Reading the interface of a minibinder for a Stage 0 sporulation protein A homolog

The surface covered by the starting binder consists of one face of a helix, where aromatic and aliphatic side chains lie among charged ones, and a neighbouring, largely nonpolar loop. It belongs to a bacterial Stage 0 sporulation protein A homolog. The binder is a two-helix miniprotein of 64 residues.

Target sequence: MSSKILIIEDEEKIARFVELELGYEGYTTTKAFDGRTGLELAETGEFDLILLDIMLPQLSGMEVLRRIRRVSSVPVIMLTARDSVMDKVFGLDSGASDYITKPFAIEELLARIRNALRKTSQEGTVLSASGLLMDTGRHVVTVQGTPIDLTKREFDLLHYLLKHKGLVVSRETLLENVWGFDFSGETNAVDVYIRFLRGKIDEVFDIKLIHTVRGVGYVIKDEK

Starting binder: PVEEEYRLYREWKQAGRDLYQEFVRVYEAGEPSPEMKERLDAAFDVYEEKHAQFMDFERRMAAQ

Backbone model:
Amino acid sequence: MSSKILIIEDEEKIARFVELELGYEGYTTTKAFDGRTGLELAETGEFDLILLDIMLPQLSGMEVLRRIRRVSSVPVIMLTARDSVMDKVFGLDSGASDYITKPFAIEELLARIRNALRKTSQEGTVLSASGLLMDTGRHVVTVQGTPIDLTKREFDLLHYLLKHKGLVVSRETLLENVWGFDFSGETNAVDVYIRFLRGKIDEVFDIKLIHTVRGVGYVIKDEK
Amino acid sequence: PVEEEYRLYREWKQAGRDLYQEFVRVYEAGEPSPEMKERLDAAFDVYEEKHAQFMDFERRMAAQ
Repeated sequence: MSSKILIIEDEEKIARFVELELGYEGYTTTKAFDGRTGLELAETGEFDLILLDIMLPQLSGMEVLRRIRRVSSVPVIMLTARDSVMDKVFGLDSGASDYITKPFAIEELLARIRNALRKTSQEGTVLSASGLLMDTGRHVVTVQGTPIDLTKREFDLLHYLLKHKGLVVSRETLLENVWGFDFSGETNAVDVYIRFLRGKIDEVFDIKLIHTVRGVGYVIKDEK
Repeated sequence: PVEEEYRLYREWKQAGRDLYQEFVRVYEAGEPSPEMKERLDAAFDVYEEKHAQFMDFERRMAAQ
């Protein structure tokens, strides 16, 4: 599955140049030549990254960024004029992920795109419940600010339950999705690892994170 | 066929560098002359032609 990039740039030759270079790198691209069209496309939520020129007809790039950030955390790389410290500051304060000064070397643009896509993959999955935070990109778990040391299996089990927060997940489903479809072990392995998690989290911090639903499975709930 | 692929690839990349230099010249001018715009347009046309030639070659090789 290739990453989808929206190019919001009113200079058609620049947009086309970038499109052809990105296409060779394996990206799928869509071009917009003004701020209104660009914003409409960005609001669809279909893109993994947006290249956004500050200087656009119809609706300025800064206004487009501001409106995007009301509904999305998608990475946005601003294309800025040279020597505009105030544009860079306002862009970053308004939620831009990065910036690049025009005129730009294509190699620099490609590197910033790769970096932004890598960061989004790491940052796009921060999960939480009852004072526990999991950063799936960095493989870090904290409870009430205190780091918790988990094995890979414990981490994966906790991750699956957090991803389905509020839903009761059967032992069989947990076995298939955490241990794998071809795992030949018994479902009581799930119960053992739930106990390990409770011993490291619920018991240490005196919270009730992981609930047993007798005869059905396990669920993580937010406290009400 | 390997030699032709390398030649077409290098020609495309060189056209990209040439086009980039014209972008730089136009941006540094601030208010580019019609002559500078014509040079940029010509460089862009060459870039597109070389890109198309390389991609057509790759498509033909993939069909074998």

Every structure and outcome here comes from computation, not from measurement. Each mutant is built on and compared with the template, meaning the best design so far.

Does Val2Ala + Phe44Leu bind more tightly or more loosely than the template? More loosely, the prediction says. Binder Val2 has no lasting contact, whereas Phe44, on the second helix, rests against target Lys13 and Arg16. Leucine may cover the hydrocarbon stems of those residues less well than a ring does, but the mutant cannot be placed reliably enough to check.

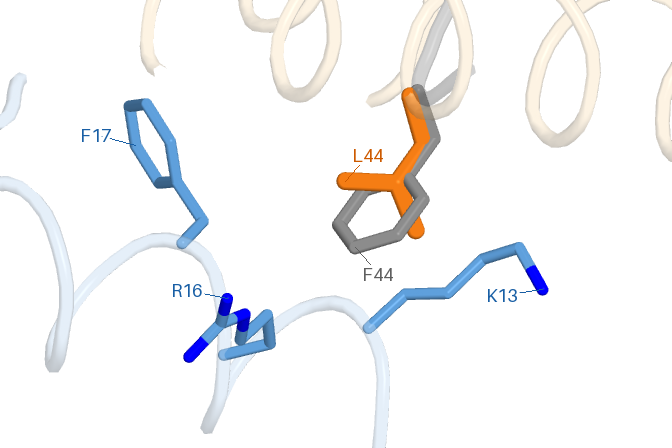
Phe44Leu beside target Lys13, Arg16 and Phe17, with the old side chain gray, the new one orange and target residues blue. In every panel, a dashed line is a polar contact in that particular model; some don't hold up in repeat predictions, and the text doesn't count them.

Is Tyr9His + Tyr20Arg deleterious to binding? Yes, it is predicted to be severely so. On the binder's first helix, Tyr9 meets target Tyr24, and Tyr20 lies against the target loop at Phe104 and Ala105. No dependable complex emerges. Shrinking one ring and bringing a charge to a nonpolar loop could each contribute.

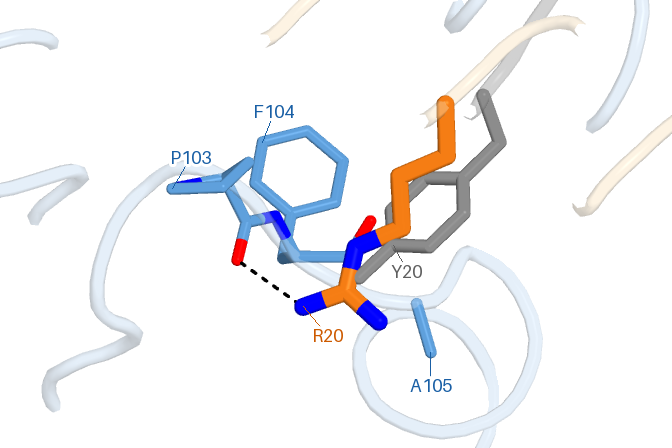
Tyr20Arg at target Pro103, Phe104 and Ala105.

Were the binder to carry Gly16Leu + Tyr47Arg, how would it fare? Far worse than the template, by computation, with its position left uncertain. Binder Gly16 grazes target Phe17, so leucine might crowd that ring. Binder Tyr47 covers target Phe17 and Leu20 and hydrogen-bonds to target Glu21. Arginine could pair with the acid but would probably be a poor cover for the nonpolar pair.

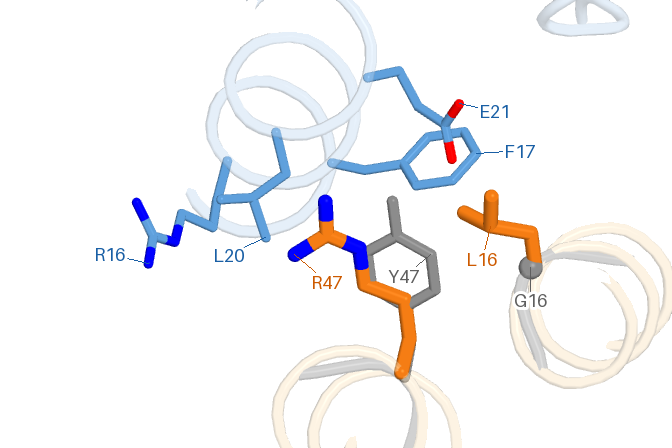
Gly16Leu + Tyr47Arg among target Arg16, Phe17, Leu20 and Glu21.

Would Lys13Tyr + Tyr27Val tighten or loosen the binder's hold? It is expected to loosen it greatly. Binder Lys13 forms a salt bridge with target Glu21, while binder Tyr27 reaches target Lys102 and Pro103. The new contacts are unresolved, but tyrosine lacks the charge for the first job and valine probably lacks the reach for the second.

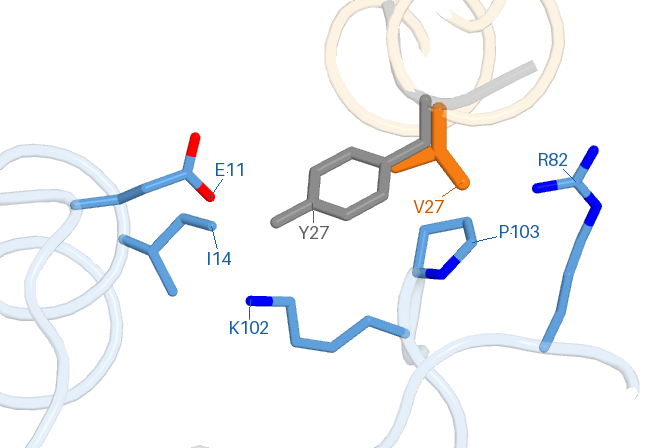
Tyr27Val near target Ile14, Lys102 and Pro103.

Does Glu5Tyr + Glu49Ala harm binding? No, it is computed to be neutral, and the template stays. Neither binder glutamate holds the target steadily, nor does the new alanine. Tyr5 hydrogen-bonds to target Thr151 and Tyr193 and touches target Phe196. Binder Tyr6 and Glu58 also engage target Glu154 and Arg153, respectively. Why these additions bring no benefit is unclear, and extra contacts alone are evidently a poor guide.

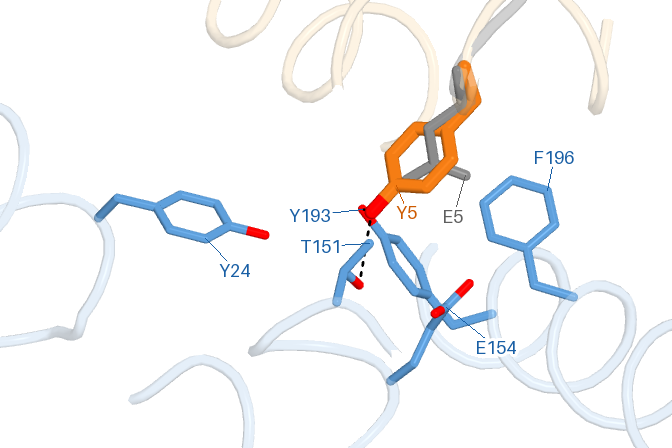
Glu5Tyr with target Thr151, Tyr193 and Phe196.

How would a binder carrying Tyr9Phe + Lys13Asp compare with the template? Its predicted binding is far weaker, with no trustworthy arrangement on the target. Phenylalanine preserves the ring that meets target Tyr24, but aspartate reverses the charge facing target Glu21. Repulsion in place of a salt bridge is a plausible cause, although the pair does not isolate it.

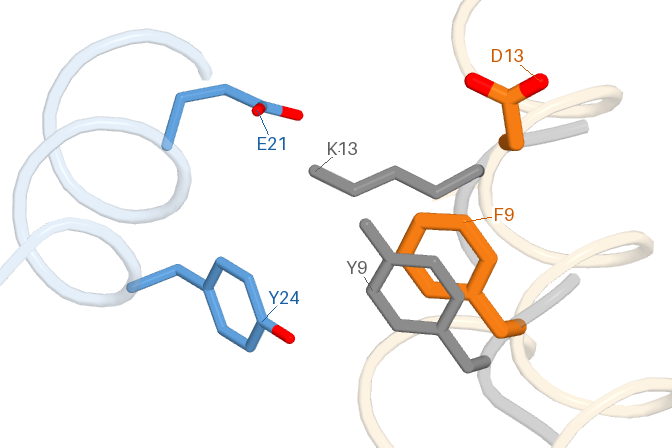
Tyr9Phe + Lys13Asp opposite target Glu21 and Tyr24.

Is Tyr20Phe + His51Asn a tighter or a looser binder? Looser, as modelled. Binder Phe20 lies along target Pro103, Phe104 and Ala105 but has no hydroxyl to offer. Binder Asn51 only brushes target Leu20, against which histidine sits. Either loss may matter. New contacts from binder Phe44, Glu58 and Met61 to target Phe17, Tyr193 and Val192, respectively, do not compensate.

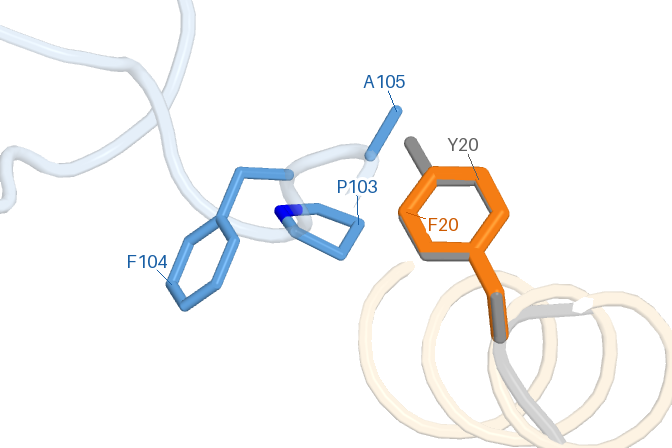
Tyr20Phe alongside target Pro103, Phe104 and Ala105.

Is Tyr9Phe + Phe54Leu deleterious? No, it is predicted to be advantageous, and this mutant becomes the template. The two positions, one on each binder helix, keep their contact with target Tyr24, and binder Trp12 now also leans on target Glu21. Slightly smaller nonpolar side chains may let the helices settle better around the target ring, though neither mutation earns the credit alone. The result also strengthens the earlier suspicion of Lys13Asp.

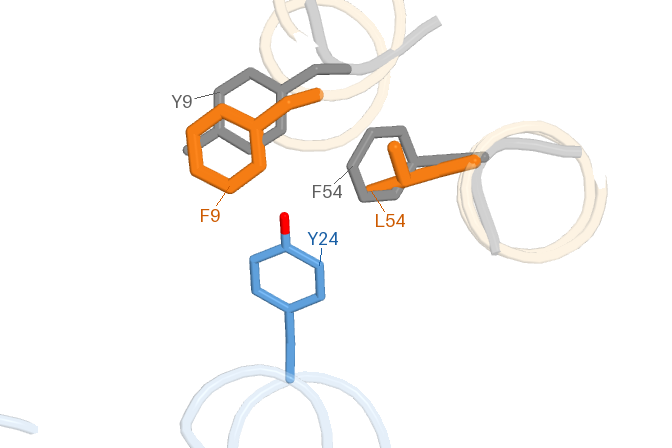
Tyr9Phe + Phe54Leu around target Tyr24.

Were this template to take Phe9Tyr + Trp12Arg, how would it fare? Worse, according to the prediction. Both new side chains still meet target Tyr24. Binder Arg12 gains a salt bridge to target Glu21, but binder Lys13 loses its own, so a broad ring is given up for what looks like a mere exchange of partners. Added contacts from Tyr9 and the binder's N-terminal end, around target Thr151 and Phe196, do not rescue it.

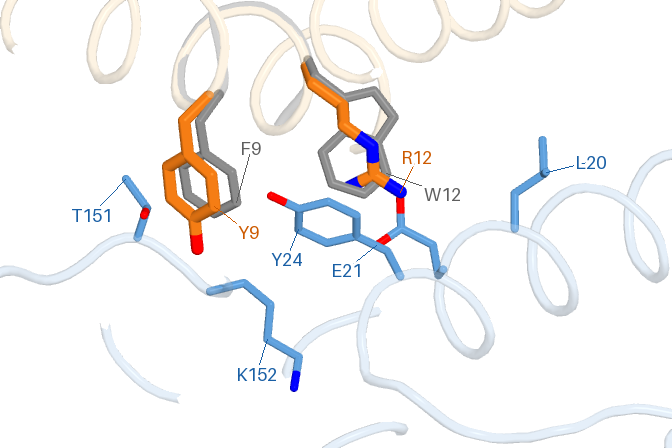
Phe9Tyr + Trp12Arg near target Glu21, Tyr24 and Thr151.

Does Val2Ser + Arg17Lys bind more tightly or more loosely? More tightly, by computation, and both mutations are carried forward. These first-helix positions have no persistent contact with the target before or after, so the interface does not explain the gain. Serine may suit the start of a helix better than valine, but that is conjecture.

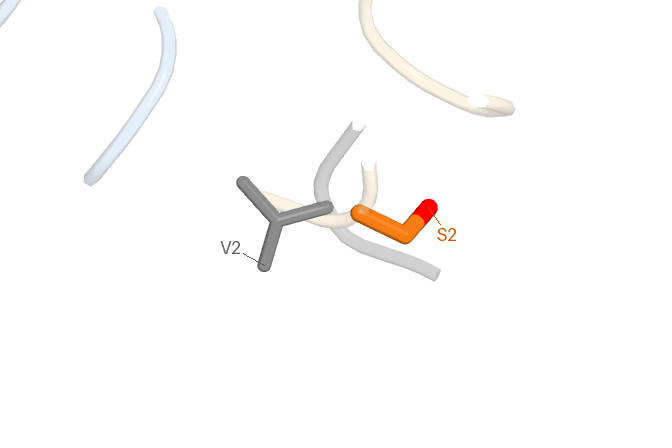
Val2Ser, with no target residue near enough to draw.

Is Phe9Met + Lys13Arg damaging? Yes, the predicted binding weakens. Binder Arg13 preserves the salt bridge with target Glu21, but binder Met9 scarcely reaches target Tyr24. The contacts suggest that a flexible chain is a poor substitute for a flat ring here, although a cost from the arginine cannot be excluded.

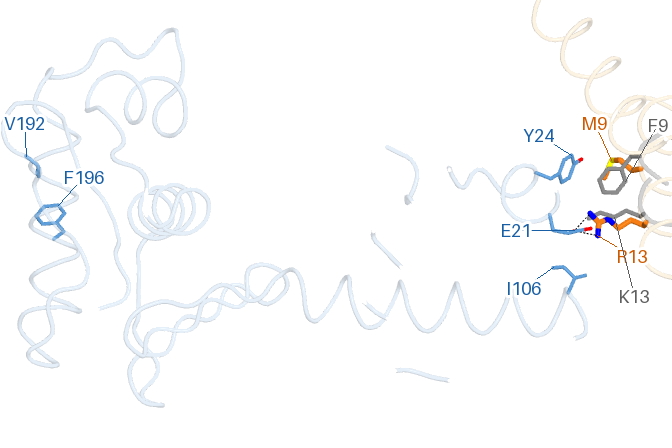
Phe9Met + Lys13Arg with target residues including Glu21 and Tyr24.

How would the binder do with Phe44Trp + Glu58Tyr? It is expected to do far worse, and no clear binding mode is found. Tryptophan may be too bulky for the place binder Phe44 occupies against target Lys13 and Arg16. Further along the second helix, Glu58 hydrogen-bonds to target Tyr24 in the template, and a large neutral ring could disturb that bond.

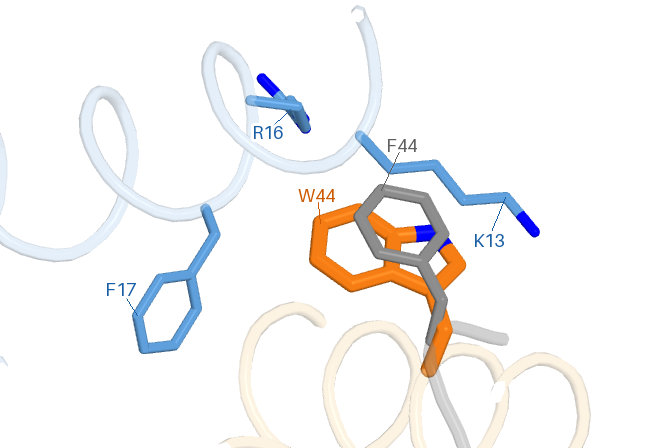
Phe44Trp next to target Lys13, Arg16 and Phe17.

Would Tyr6Arg + Tyr47Leu make binding tighter or looser? Much looser, in the prediction, which leaves the mutant's placement unsettled. Binder Tyr6 has no regular partner, but Tyr47 spans target Phe17, Leu20 and Glu21. Leucine keeps nonpolar character while giving up both the ring and the hydrogen bond to that glutamate, which makes it the likelier source of trouble.

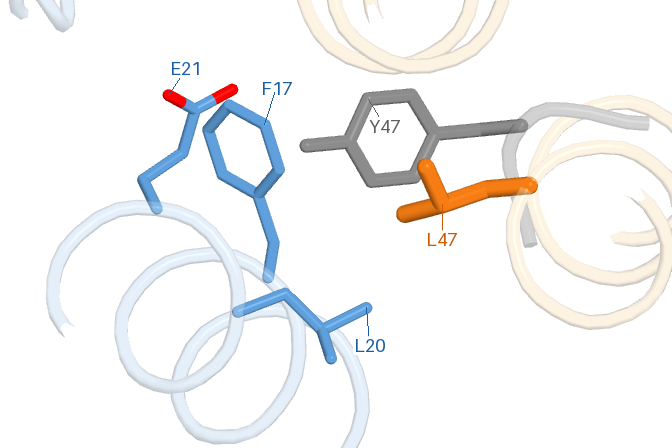
Tyr47Leu facing target Phe17, Leu20 and Glu21.

Is Tyr27Arg + Tyr47Phe deleterious? Yes, the computed loss is large. Binder Arg27 forms a salt bridge with target Glu11, but it gives up tyrosine's fit against target Lys102 and Pro103 and puts a positive charge near that lysine. Binder Phe47 retains target Phe17 and Leu20 yet, lacking a hydroxyl, loses target Glu21. Both changes may hurt, despite a new contact between binder Trp12 and target Leu20.

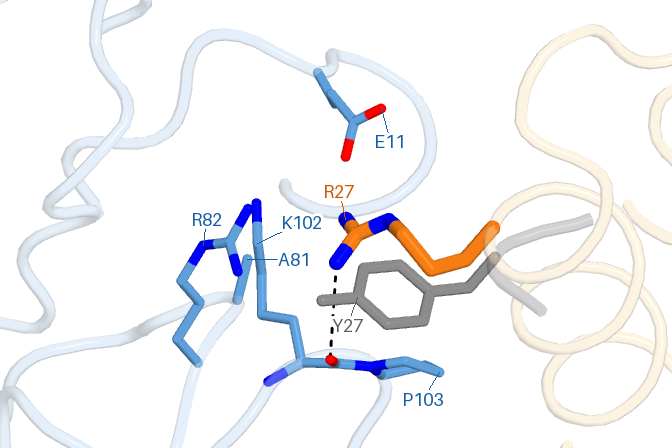
Tyr27Arg among target Glu11, Arg82, Lys102 and Pro103.

Were the binder to carry Asp41Ile + Phe44Ile, how would it compare? Far worse, as modelled, with no credible complex to inspect. Isoleucine cannot reproduce the salt bridge from binder Asp41 to target Lys13, and the second mutation removes the ring lying against that lysine and target Arg16. The pair probably undoes both charge pairing and surface fit on one patch.

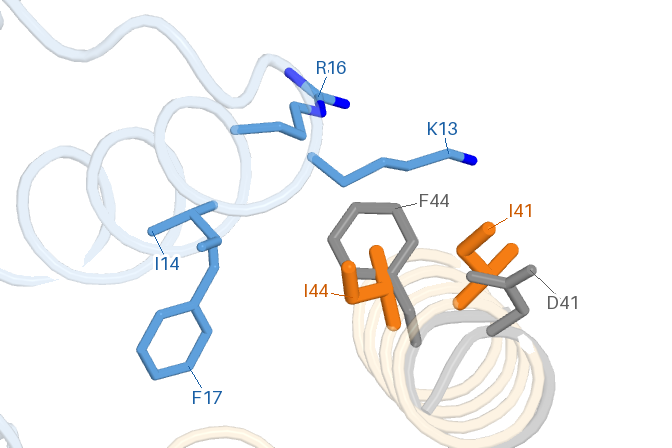
Asp41Ile + Phe44Ile by target Lys13, Ile14, Arg16 and Phe17.

Does Tyr6Asn + Met36Leu hold the target more tightly or more loosely? More tightly, the prediction says, so it becomes the template. Binder Asn6 only skims target Thr151, and position 36 makes no steady contact with either side chain. Elsewhere, binder Ser2 and Glu5 gain hydrogen bonds to target Lys200 and Tyr193, respectively, and binder Leu40 meets target Lys13. The benefit may therefore be indirect, arising from a shift in how the binder sits.

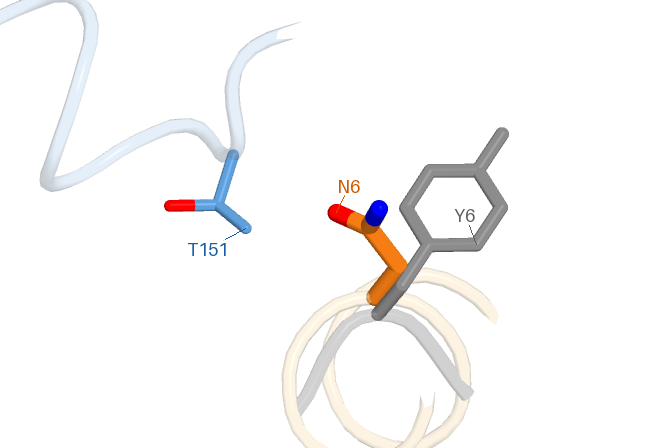
Tyr6Asn beside target Thr151.

Does Tyr20His + Tyr27Arg impair binding? Yes, it is predicted to impair it badly. Both binder tyrosines rest on target Pro103 in the template. Tyr20 also hydrogen-bonds to that proline's backbone and covers target Phe104 and Ala105. The mutant's geometry is uncertain, but a smaller polar ring and a charged chain seem ill suited to this loop, in keeping with the earlier mutants at both positions.

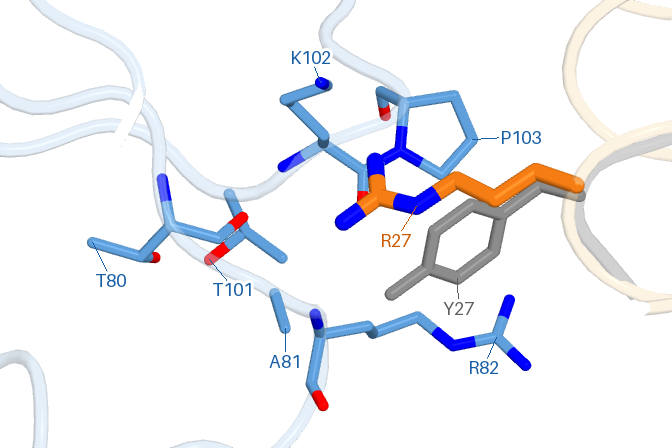
Tyr27Arg near target Arg82, Thr101, Lys102 and Pro103.

How would Met55Trp + Met61Val fare against the template? Far worse, by computation. Binder Met55 lies against target Tyr24 and Phe183, and binder Met61 against target Phe196, but neither replacement keeps a stable contact. Binder Glu58 also stops resting on target Tyr24, and binder Arg59 loses its hydrogen bond to target Ser184. Tryptophan may be too bulky, and valine too short, to follow these rings as methionine does.

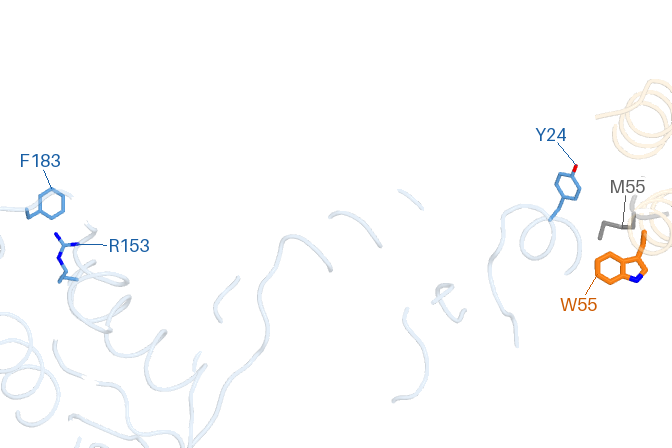
Met55Trp with target Tyr24, Arg153 and Phe183.

The best design overall combines Tyr9Phe + Phe54Leu, Val2Ser + Arg17Lys and Tyr6Asn + Met36Leu, and it is predicted to bind far better than the start, with a confidently modelled interface.

Final binder: PSEEENRLFREWKQAGKDLYQEFVRVYEAGEPSPELKERLDAAFDVYEEKHAQLMDFERRMAAQ

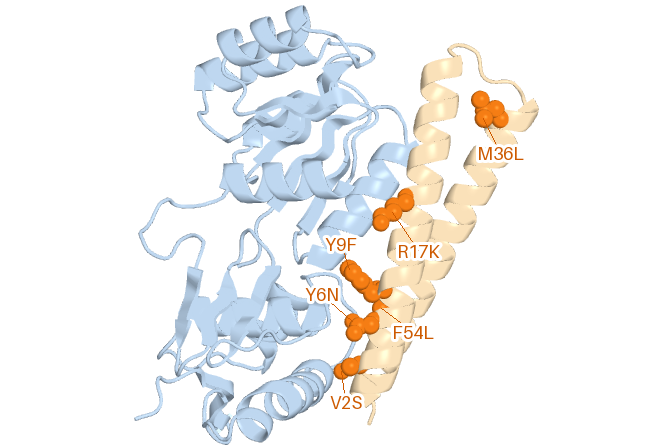
The whole final complex, with the target pale blue, the binder pale orange and side chains that differ from the start as orange spheres.

Along the target helix, the predictions favor nonpolar cover bordered by matching charges. Binder Leu19, Phe23 and Tyr47 gather around target Phe17, with the tyrosine hydroxyl reaching target Glu21. Binder Phe44 lies over target Lys13 and Arg16, and binder His51 meets target Leu20. Target Tyr24 is served by rings at binder positions 9 and 12, leucine at 54 and methionine at 55. Binder Lys13, Asp41, Glu48 and Glu58 pair with target Glu21, Lys13, Arg16 and Arg153, respectively.

Beyond that helix, they favor tyrosines at binder positions 20 and 27 for the loop around target Pro103, and flexible methionines at 55 and 61 for target Phe183 and Phe196. Polar side chains at binder positions 2 and 5 supply hydrogen bonds at the edge. Because the mutations come in pairs, each preference remains an inference. Taken together, the predictions argue against replacing the rings at binder positions 12, 20, 27 or 47 with arginine, resizing Phe44, removing the hydroxyls at 20 and 47, or facing target Glu21 with an acid. They favor modest changes around target Tyr24 and outside the main contacts, with the central rings and salt bridges left intact.